# Design review: a minibinder against MbtK

The target is MbtK, an actinomycete lysine N-acyltransferase involved in making the iron-scavenging compound mycobactin.

Target sequence: MSFQLTPVDPAADGPLLHSWVTAPRARFWQMQGASQADVVAAYAEIDASPHHDAFLGRVEGEPVFLTERYDPAADPVSQVFEVEPGDIGMHLLVGPTTVPVPGFTLAVMRTVLAWLFDDPVVHRVVVEPDAANTAVHRLNALAGFVVVGEVELPTKRALVSTCTREQFLASLRSSEMTA

Starting binder, 73 residues: MFDELLEKVKRKDTKETRKELLDFLFKESKEDGFKFDKEEVESKIKGAKNKEEFIKVMEEMLEKLIDFNGFIS

Co-folded model of the target and the binder:
């Protein structure tokens, strides 16, 4: 299955993104109370930033996931985590589906990681999920992330985790052995 | 929290440790807006012949939540 990444168009994509980020399943995205105008403004700010990008992932034209990449040195995480050259930050939200496919979210995660690591200057992916987000910590471990530690960020207590290119590749070999 | 409760079952498999883990998964699903099929879950637990099969059912439940949540770091 191949995904096509398209940059988020804040105005055109705002209604879709609003429906995704305000759903109960997306409570850790921290936009539960946002209006559509709030969502449009948030993604317009990202679009204007040289340190942060947002993309929709599509399968045959249908939006399937939202991913962001950011420069962690320009993010609040840099104040509580030792950022290194070659680090890139990542956020991922897989959209709702009417036909659940076992392992789909992990497959999307692996696709995004492969895309980030396709840039040869990227050596390590950094994530900062809410410490209370039990499901993501399991998912991250399966994709090759290692926990660095809990930190306080302005909006949440986060479980900062990192994944090097080598750790990602090792996670793929482990998956093949259990298939 | 899941891993801590799972370890309790691994160390001492009792009605109480099983209930703690199962209750946690139902609580997480409710917060996510996901509904497990209670009869299917109860049937799978009833069919679990030992601790290892019970743990497999619990891990399958968590995997369903992962795929439903579709999220977030």
């Amino acid at each position: 299955m191949s995904f096509q990444l398209t940059p988020v168009d804040p105005a055109a994509d705002g209604p879709l993104l609003h429906s995704w980020v305000t759903a109960p399943r997306a409570r850790f995205w921290q936009m539960q109370g946002a209006s559509q105008a709030d969502v449009v403004a948030a993604y317009a700010e990202i679009d204007a930033s040289p340190h942060h990008d947002a993309f929709l992932g599509r399968v045959e034209g249908e939006p399937v996931f939202l991913t962001e990449r950011y420069d962690p040195a320009a993010d609040p995480v840099s104040q509580v985590f030792e950022v290194e050259p070659g680090d890139i930050g990542m956020h991922l939200l897989v959209g709702p589906t009417t036909v659940p496919v076992p392992g789909f979210t992990l497959a999307v995660m692996r696709t995004v990681l492969a895309w980030l690591f396709d840039d040869p200057v990227v050596h390590r992916v950094v994530v900062e999920p809410d410490a209370a987000n039990t499901a993501v910590h399991r998912l991250n471990a399966l994709a090759g992330f290692v926990v660095v530690g809990e930190v306080e960020l302005p909006t949440k207590r986060a479980l900062v985790s990192t994944c090097t290119r080598e750790q990602f590749l090792a996670s793929l070999r482990s998956s093949e052995m259990t298939a | 929290m899941f891993d801590e409760l799972l370890e309790k079952v691994k160390r001492k498999d009792t009605k109480e440790t099983r209930k703690e883990l199962l209750d946690f998964l139902f609580k997480e699903s409710k917060e996510d807006g996901f509904k497990f099929d209670k009869e299917e879950v109860e049937s799978k637990i009833k069919g679990a012949k030992n601790k290892e099969e019970f743990i497999k059912v619990m891990e399958e439940m968590l995997e369903k939540l992962i795929d439903f949540n579709g999220f977030i770091s």

The site includes a strand running from Met90 to Val94, a loop and helix start from Pro102 to Thr105, and a helical face bearing Thr134, Ala135, Arg138 and Leu139. Arg25, Arg27, Phe28 and Trp29 form another side. The starting binder meets these mainly through its second and fourth helices and its C-terminal tail.

All structures and outcomes here are computed predictions, and none is a laboratory measurement. Every mutation is in the binder and is made on the running best, initially the starting design.

## 1. Aspartate 32 to serine

Changing aspartate 32 to serine, in helix 2, is predicted to leave binding about as strong as in the running best. Serine keeps the backbone hydrogen bond to target Arg25 but gives up the salt bridge to target Arg27. Binder Glu28 now pairs with that arginine, which may compensate. The mutation is not kept.

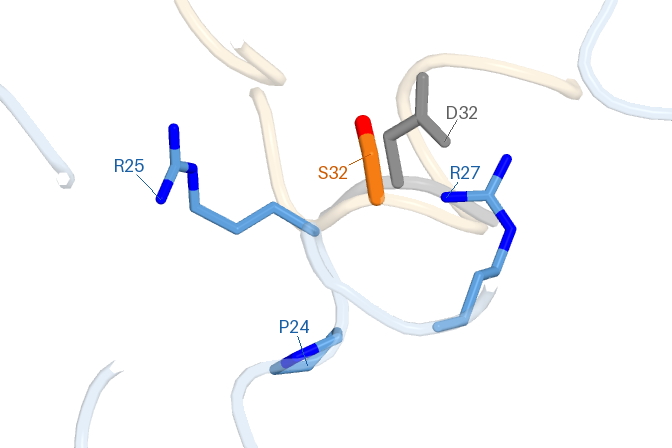
Aspartate 32 to serine near target Arg25 and Arg27, with the old side chain gray, the new one orange and target residues blue. Dashes in these pictures mark polar contacts in a single prediction; a bond that most other predictions lack is treated as absent in the text.

## 2. Glutamate 59 to aspartate and aspartate 67 to tyrosine

Introduced together in helix 4, glutamate 59 to aspartate and aspartate 67 to tyrosine impair predicted binding. Glu59 originally forms a salt bridge with target Arg138, while Asp67 rests against target Pro102 and hydrogen bonds to the backbone of Gly103 and Thr105. The mutant has no reliable pose, and the two effects cannot be separated. Both are dropped.

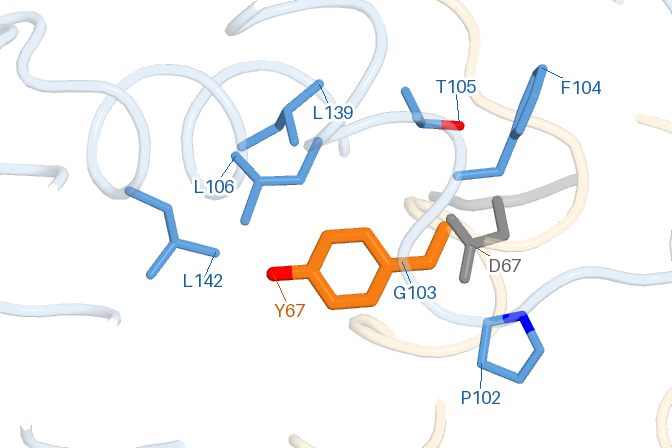
Aspartate 67 to tyrosine, with target Pro102, Gly103, Phe104 and Thr105.

## 3. Glutamate 31 to lysine

With glutamate 31 to lysine installed in helix 2, the design is expected to be a roughly equivalent binder. A salt bridge and backbone hydrogen bond to target Arg27 give way to packing between like charges. Binder Glu28 again pairs with Arg27, suggesting that neighboring acids can cover for one another. The running best stands.

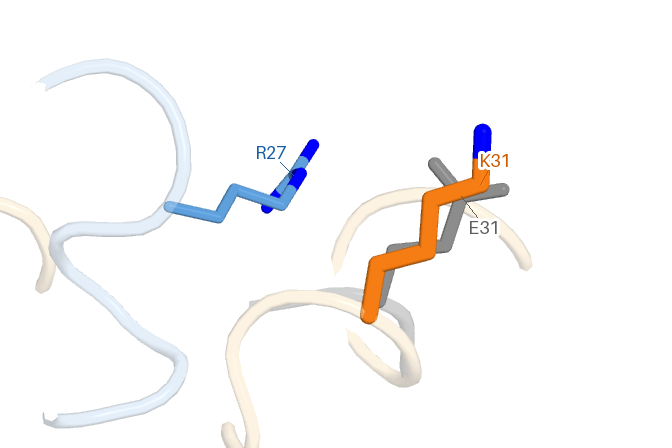
Glutamate 31 to lysine beside target Arg27.

## 4. Aspartate 67 to glutamine

Changing aspartate 67 to glutamine weakens predicted binding relative to the running best. No dependable pose emerges, but the old contacts suggest a reason. Aspartate's short, charged side chain suits the backbone amides around target Gly103 and Thr105, where a helix begins. Neutral, longer glutamine probably fits less well, as would the earlier tyrosine. Asp67 stays.

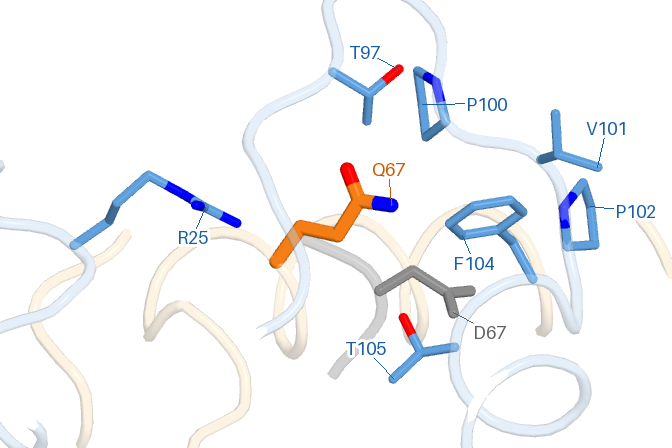
Aspartate 67 to glutamine, with target Pro102, Phe104 and Thr105.

## 5. Phenylalanine 68 to tyrosine and isoleucine 72 to glycine

When introduced together, phenylalanine 68 to tyrosine and isoleucine 72 to glycine greatly improve predicted binding. Tyr68, in helix 4, still lies against target Arg25, though without the earlier backbone hydrogen bond. Gly72, in the tail, gives up packing with target Phe28 and Trp29 but keeps its backbone bond to Leu92. Binder Glu28, Glu31 and Asn69 gain contacts with target Arg27 or Arg25.

A slimmer tail may settle more easily along the strand, but this mutant cannot apportion the credit. Both mutations enter the running best.

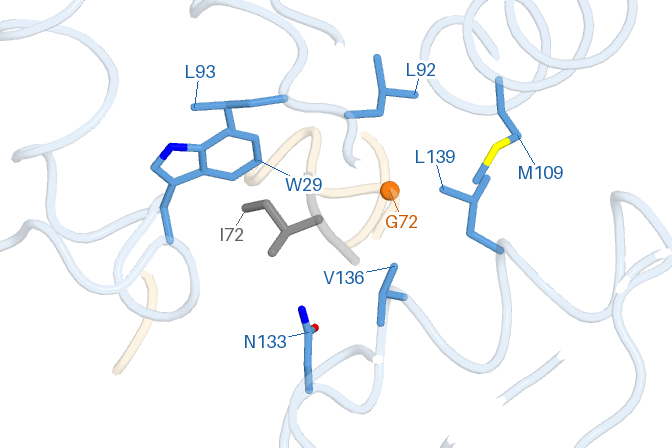
Isoleucine 72 to glycine, with target Trp29, Leu92, Leu93 and Val136.

## 6. Aspartate 3 to glutamate and phenylalanine 71 to leucine

With aspartate 3 to glutamate and phenylalanine 71 to leucine installed, modelled binding is about the same. Glu3, in helix 1, preserves a salt bridge to target Arg138. In the tail, Leu71 still touches target Phe28 and Trp29, exchanging Val136 for Leu93. Both mutations conserve the original chemistry, and neither is kept.

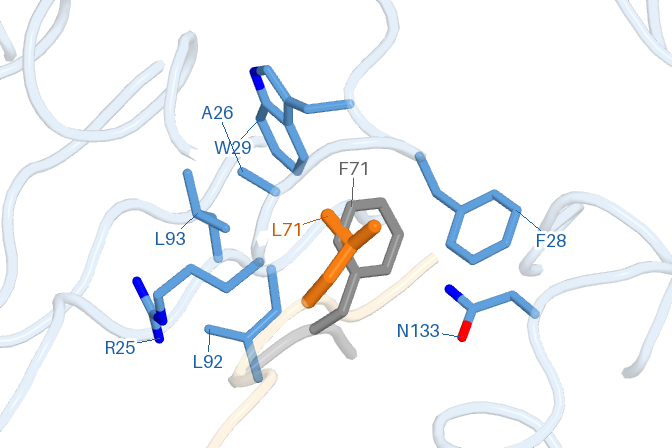
Phenylalanine 71 to leucine among target Phe28, Trp29 and Leu93.

## 7. Asparagine 69 to methionine

Changing asparagine 69 to methionine, at the end of helix 4, is predicted to make the binder weaker than the running best. Methionine retains the contacts with target Arg25 and adds packing against Phe28, while binder Phe2 and Glu31 lose packing with target Arg138 and Arg27, respectively. A hydrophobic side chain may suit this arginine-rich edge poorly despite the added contact. It is dropped.

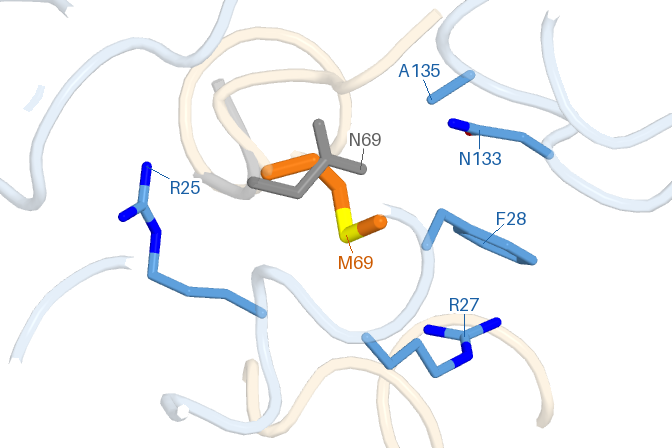
Asparagine 69 to methionine near target Arg25, Arg27 and Phe28.

## 8. Glycine 70 to asparagine

When introduced into the tail, glycine 70 to asparagine impairs computed binding. Glycine makes a backbone-to-backbone hydrogen bond with target Val94, whereas asparagine only packs against that residue. The side chain probably obstructs the close approach or backbone shape that the bond needs. Gly70 stays.

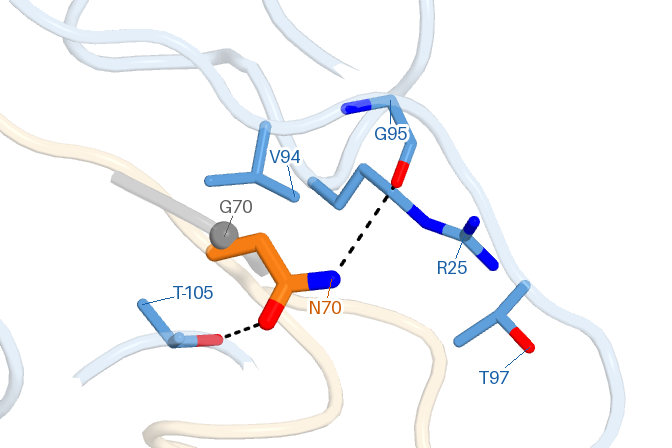
Glycine 70 to asparagine beside target Val94 and Gly95.

## 9. Leucine 62 to glycine

With leucine 62 to glycine installed, the design is expected to be a far inferior binder. Leu62 packs from helix 4 against target Ala135 and Arg138, and the mutant cannot be placed with confidence. Glycine removes that hydrophobic surface and may also destabilize the helix. Leucine is retained.

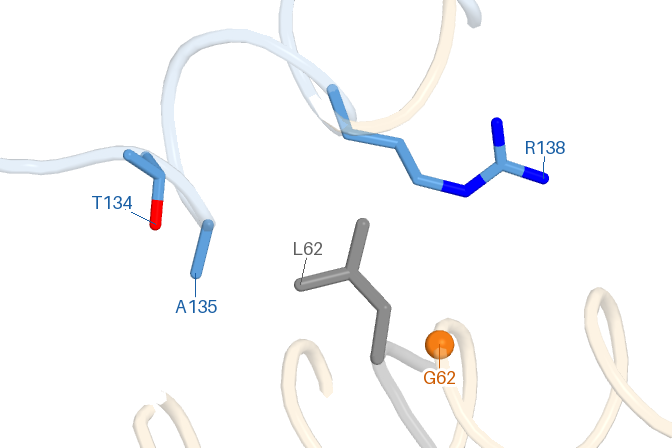
Leucine 62 to glycine opposite target Thr134, Ala135 and Arg138.

## 10. Glutamate 59 to tryptophan

Changing glutamate 59 to tryptophan leaves predicted binding near that of the running best. Glu59 by now only grazes target Arg138. Tryptophan packs against the arginine, but binder Phe2 and Asp3 lose their contacts with it, so gain and loss may cancel. The mutation is not kept.

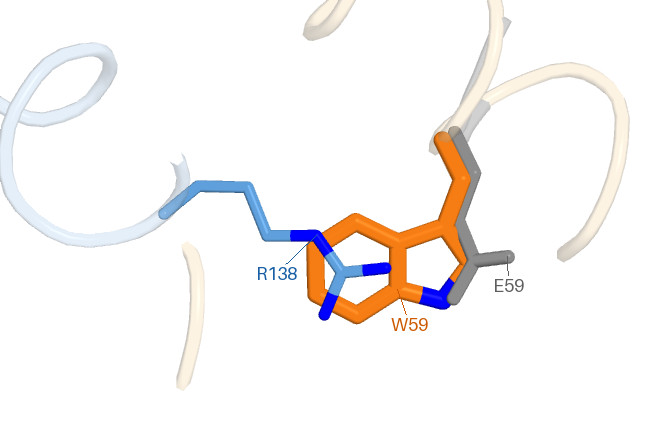
Glutamate 59 to tryptophan beside target Arg138.

## 11. Asparagine 69 to glutamate

When introduced into this binder, asparagine 69 to glutamate improves predicted binding. The backbone hydrogen bond to target Arg25 persists, packing against it disappears, and binder Asp67 gains contact with target Gly103. No new salt bridge appears, so the contacts explain little. A general attraction to the nearby arginines is plausible, and would fit methionine's poorer result. Glu69 joins the running best.

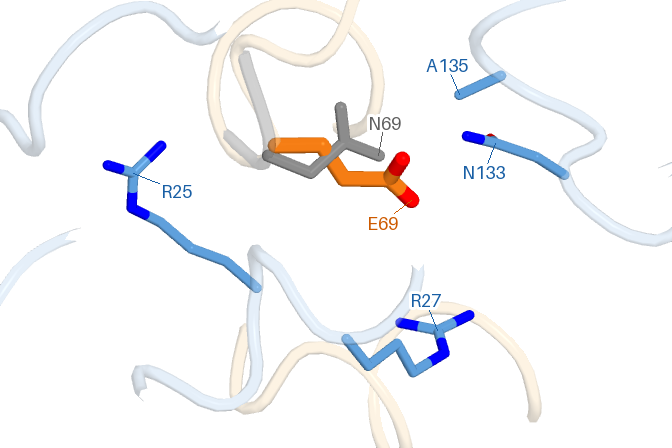
Asparagine 69 to glutamate near target Arg25 and Arg27.

## 12. Isoleucine 66 to valine

With isoleucine 66 to valine installed in helix 4, the design is predicted to be a much inferior binder. Isoleucine touches target Thr105, Ala135, Arg138 and Leu139. Valine, one carbon smaller, no longer reaches Arg138, and binder Asp67 loses its packing with target Gly103. This patch seems to require a close fit, so Ile66 stays.

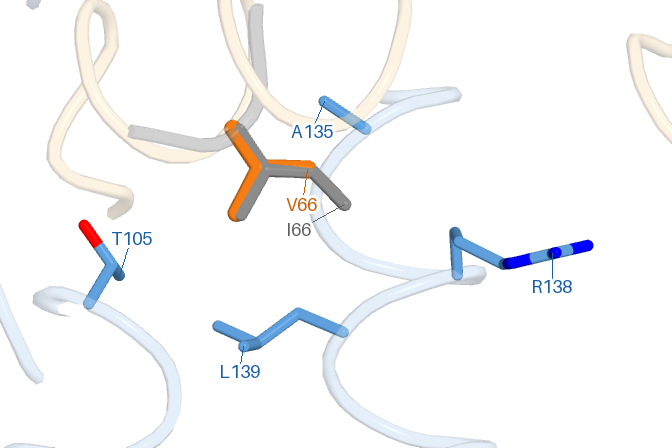
Isoleucine 66 to valine among target Thr105, Ala135, Arg138 and Leu139.

## 13. Leucine 62 to glutamate and phenylalanine 71 to glutamine

Changing leucine 62 to glutamate and phenylalanine 71 to glutamine makes predicted binding far weaker than in the running best. Glu62 still touches target Arg138 but loses Ala135. Gln71 keeps target Phe28 and gains Leu93, losing Trp29 and Val136. Binder contacts with target Thr134 and Arg27 also thin out. Losing hydrophobic packing at position 62 would agree with the glycine result there, but either mutation could be responsible. Both are dropped.

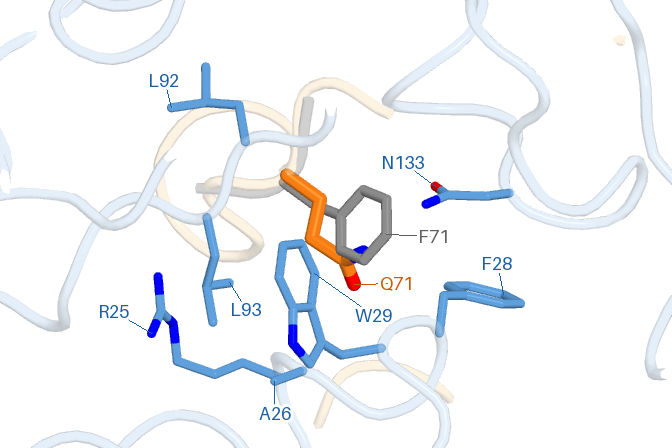
Phenylalanine 71 to glutamine, with target Phe28, Trp29 and Leu93.

## 14. Glycine 72 to valine

When introduced into the tail, glycine 72 to valine severely impairs modelled binding. Valine keeps the backbone bond to target Leu92 and adds packing with Leu92, Met109 and Val136, while binder Phe71 loses target Trp29. The branched side chain may crowd the tail, which suggests that removing the original isoleucine helped in mutant 5. Gly72 stays.

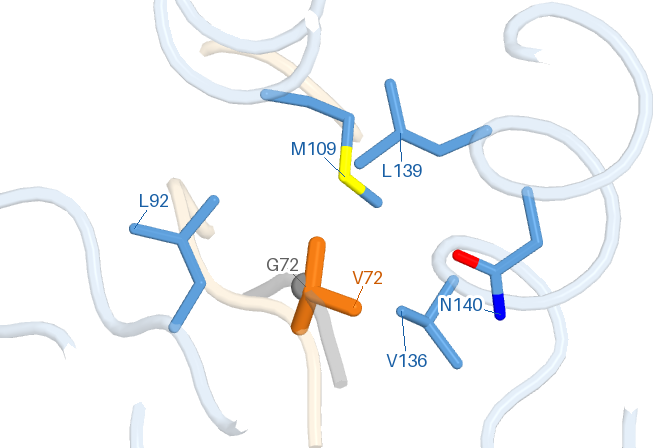
Glycine 72 to valine among target Leu92, Met109 and Val136.

## 15. Glycine 70 to leucine and serine 73 to leucine

With glycine 70 to leucine and serine 73 to leucine installed, the design is expected to bind far more weakly. Beforehand, Gly70 bonds to the backbone of target Val94 and the terminal Ser73 touches target His91. Afterward, there is no trustworthy pose. Crowding at position 70 would match the asparagine result, though the mutation at 73 may contribute. Neither is kept.

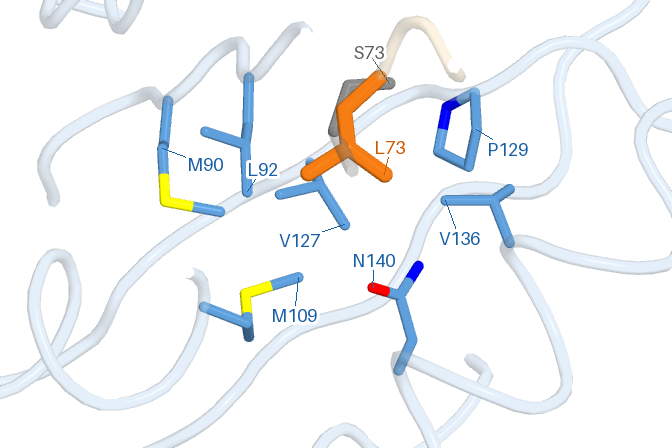
Serine 73 to leucine, with target Met90, Leu92, Val127 and Pro129.

## 16. Phenylalanine 2 to glutamate

Changing phenylalanine 2 to glutamate, in helix 1, sharply weakens predicted binding relative to the running best. Phe2 packs against target Thr134, and the mutant's placement is uncertain. A carboxylate cannot supply the ring's nonpolar surface, even with target Arg138 nearby, and may also disturb the binder's own packing. Phe2 stays.

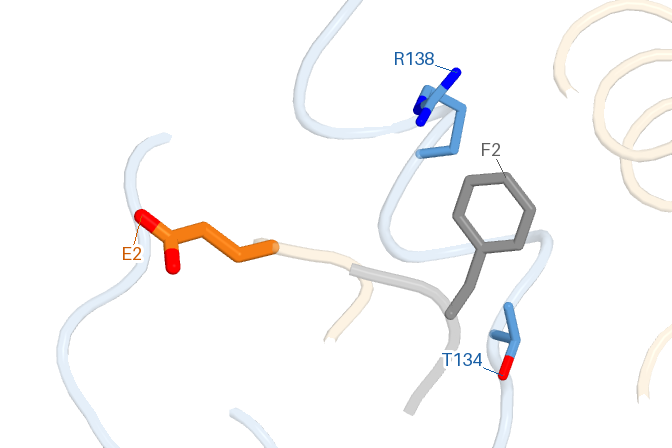
Phenylalanine 2 to glutamate near target Thr134 and Arg138, with the mutant laid onto the earlier design's pose.

## 17. Phenylalanine 71 to glycine

When introduced into the tail, phenylalanine 71 to glycine improves predicted binding. Packing against target Phe28, Trp29 and Val136 gives way to glancing contacts around Leu92 and Val136. Binder Gly72 gains a backbone hydrogen bond to target Asn133, while Ser73 gains one to target Leu92 and packs against Val136. Removing the side chain apparently lets the tail reposition, a freedom that leucine and glutamine would not offer. The mutation is kept.

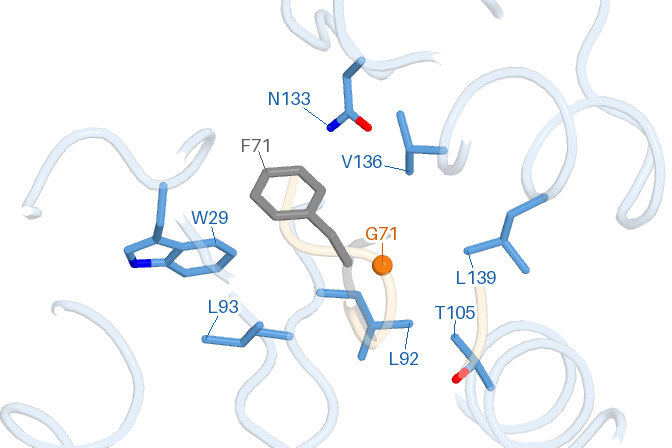
Phenylalanine 71 to glycine, with target Trp29, Leu92, Asn133 and Val136.

## What MbtK wants from a binder

The best design overall carries phenylalanine 68 to tyrosine, asparagine 69 to glutamate, phenylalanine 71 to glycine and isoleucine 72 to glycine. It is predicted to bind far better than the starting design, with a confidently modelled interface.

Final binder: MFDELLEKVKRKDTKETRKELLDFLFKESKEDGFKFDKEEVESKIKGAKNKEEFIKVMEEMLEKLIDYEGGGS

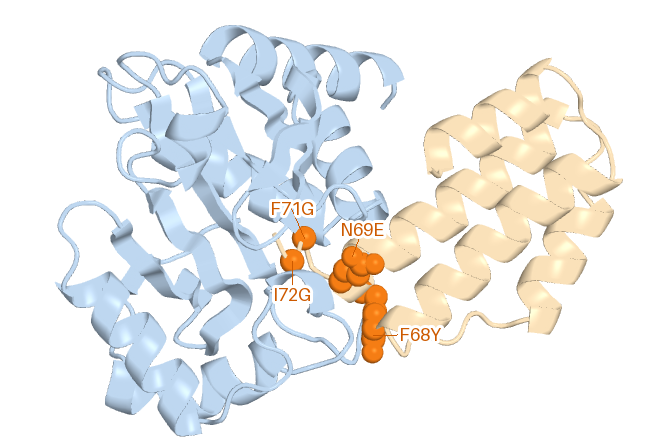
The final complex, with the target pale blue, the binder pale orange and side chains that differ from the start as orange spheres.

The predictions favor hydrophobic anchors against the target helix spanning Thr134 to Leu139: binder Phe2, Leu62 and Ile66. They also favor a short acid, Asp67, facing the target backbone from Gly103 to Thr105. Shrinking Leu62 or Ile66, charging Phe2 or replacing Asp67 is best avoided.

Along the target strand, the predictions favor glycines at binder positions 70 to 72, with the tail's backbone bonding to target His91, Leu92, Val94 and Asn133. Larger side chains there fare worse, even when they add packing.

Near target Arg25, the favored design has an aromatic ring at binder position 68, though tyrosine's own contribution is unresolved, and glutamate rather than methionine at 69. The salt bridges made by binder positions 31, 32 and 59 appear individually dispensable, leaving these positions more freedom to vary.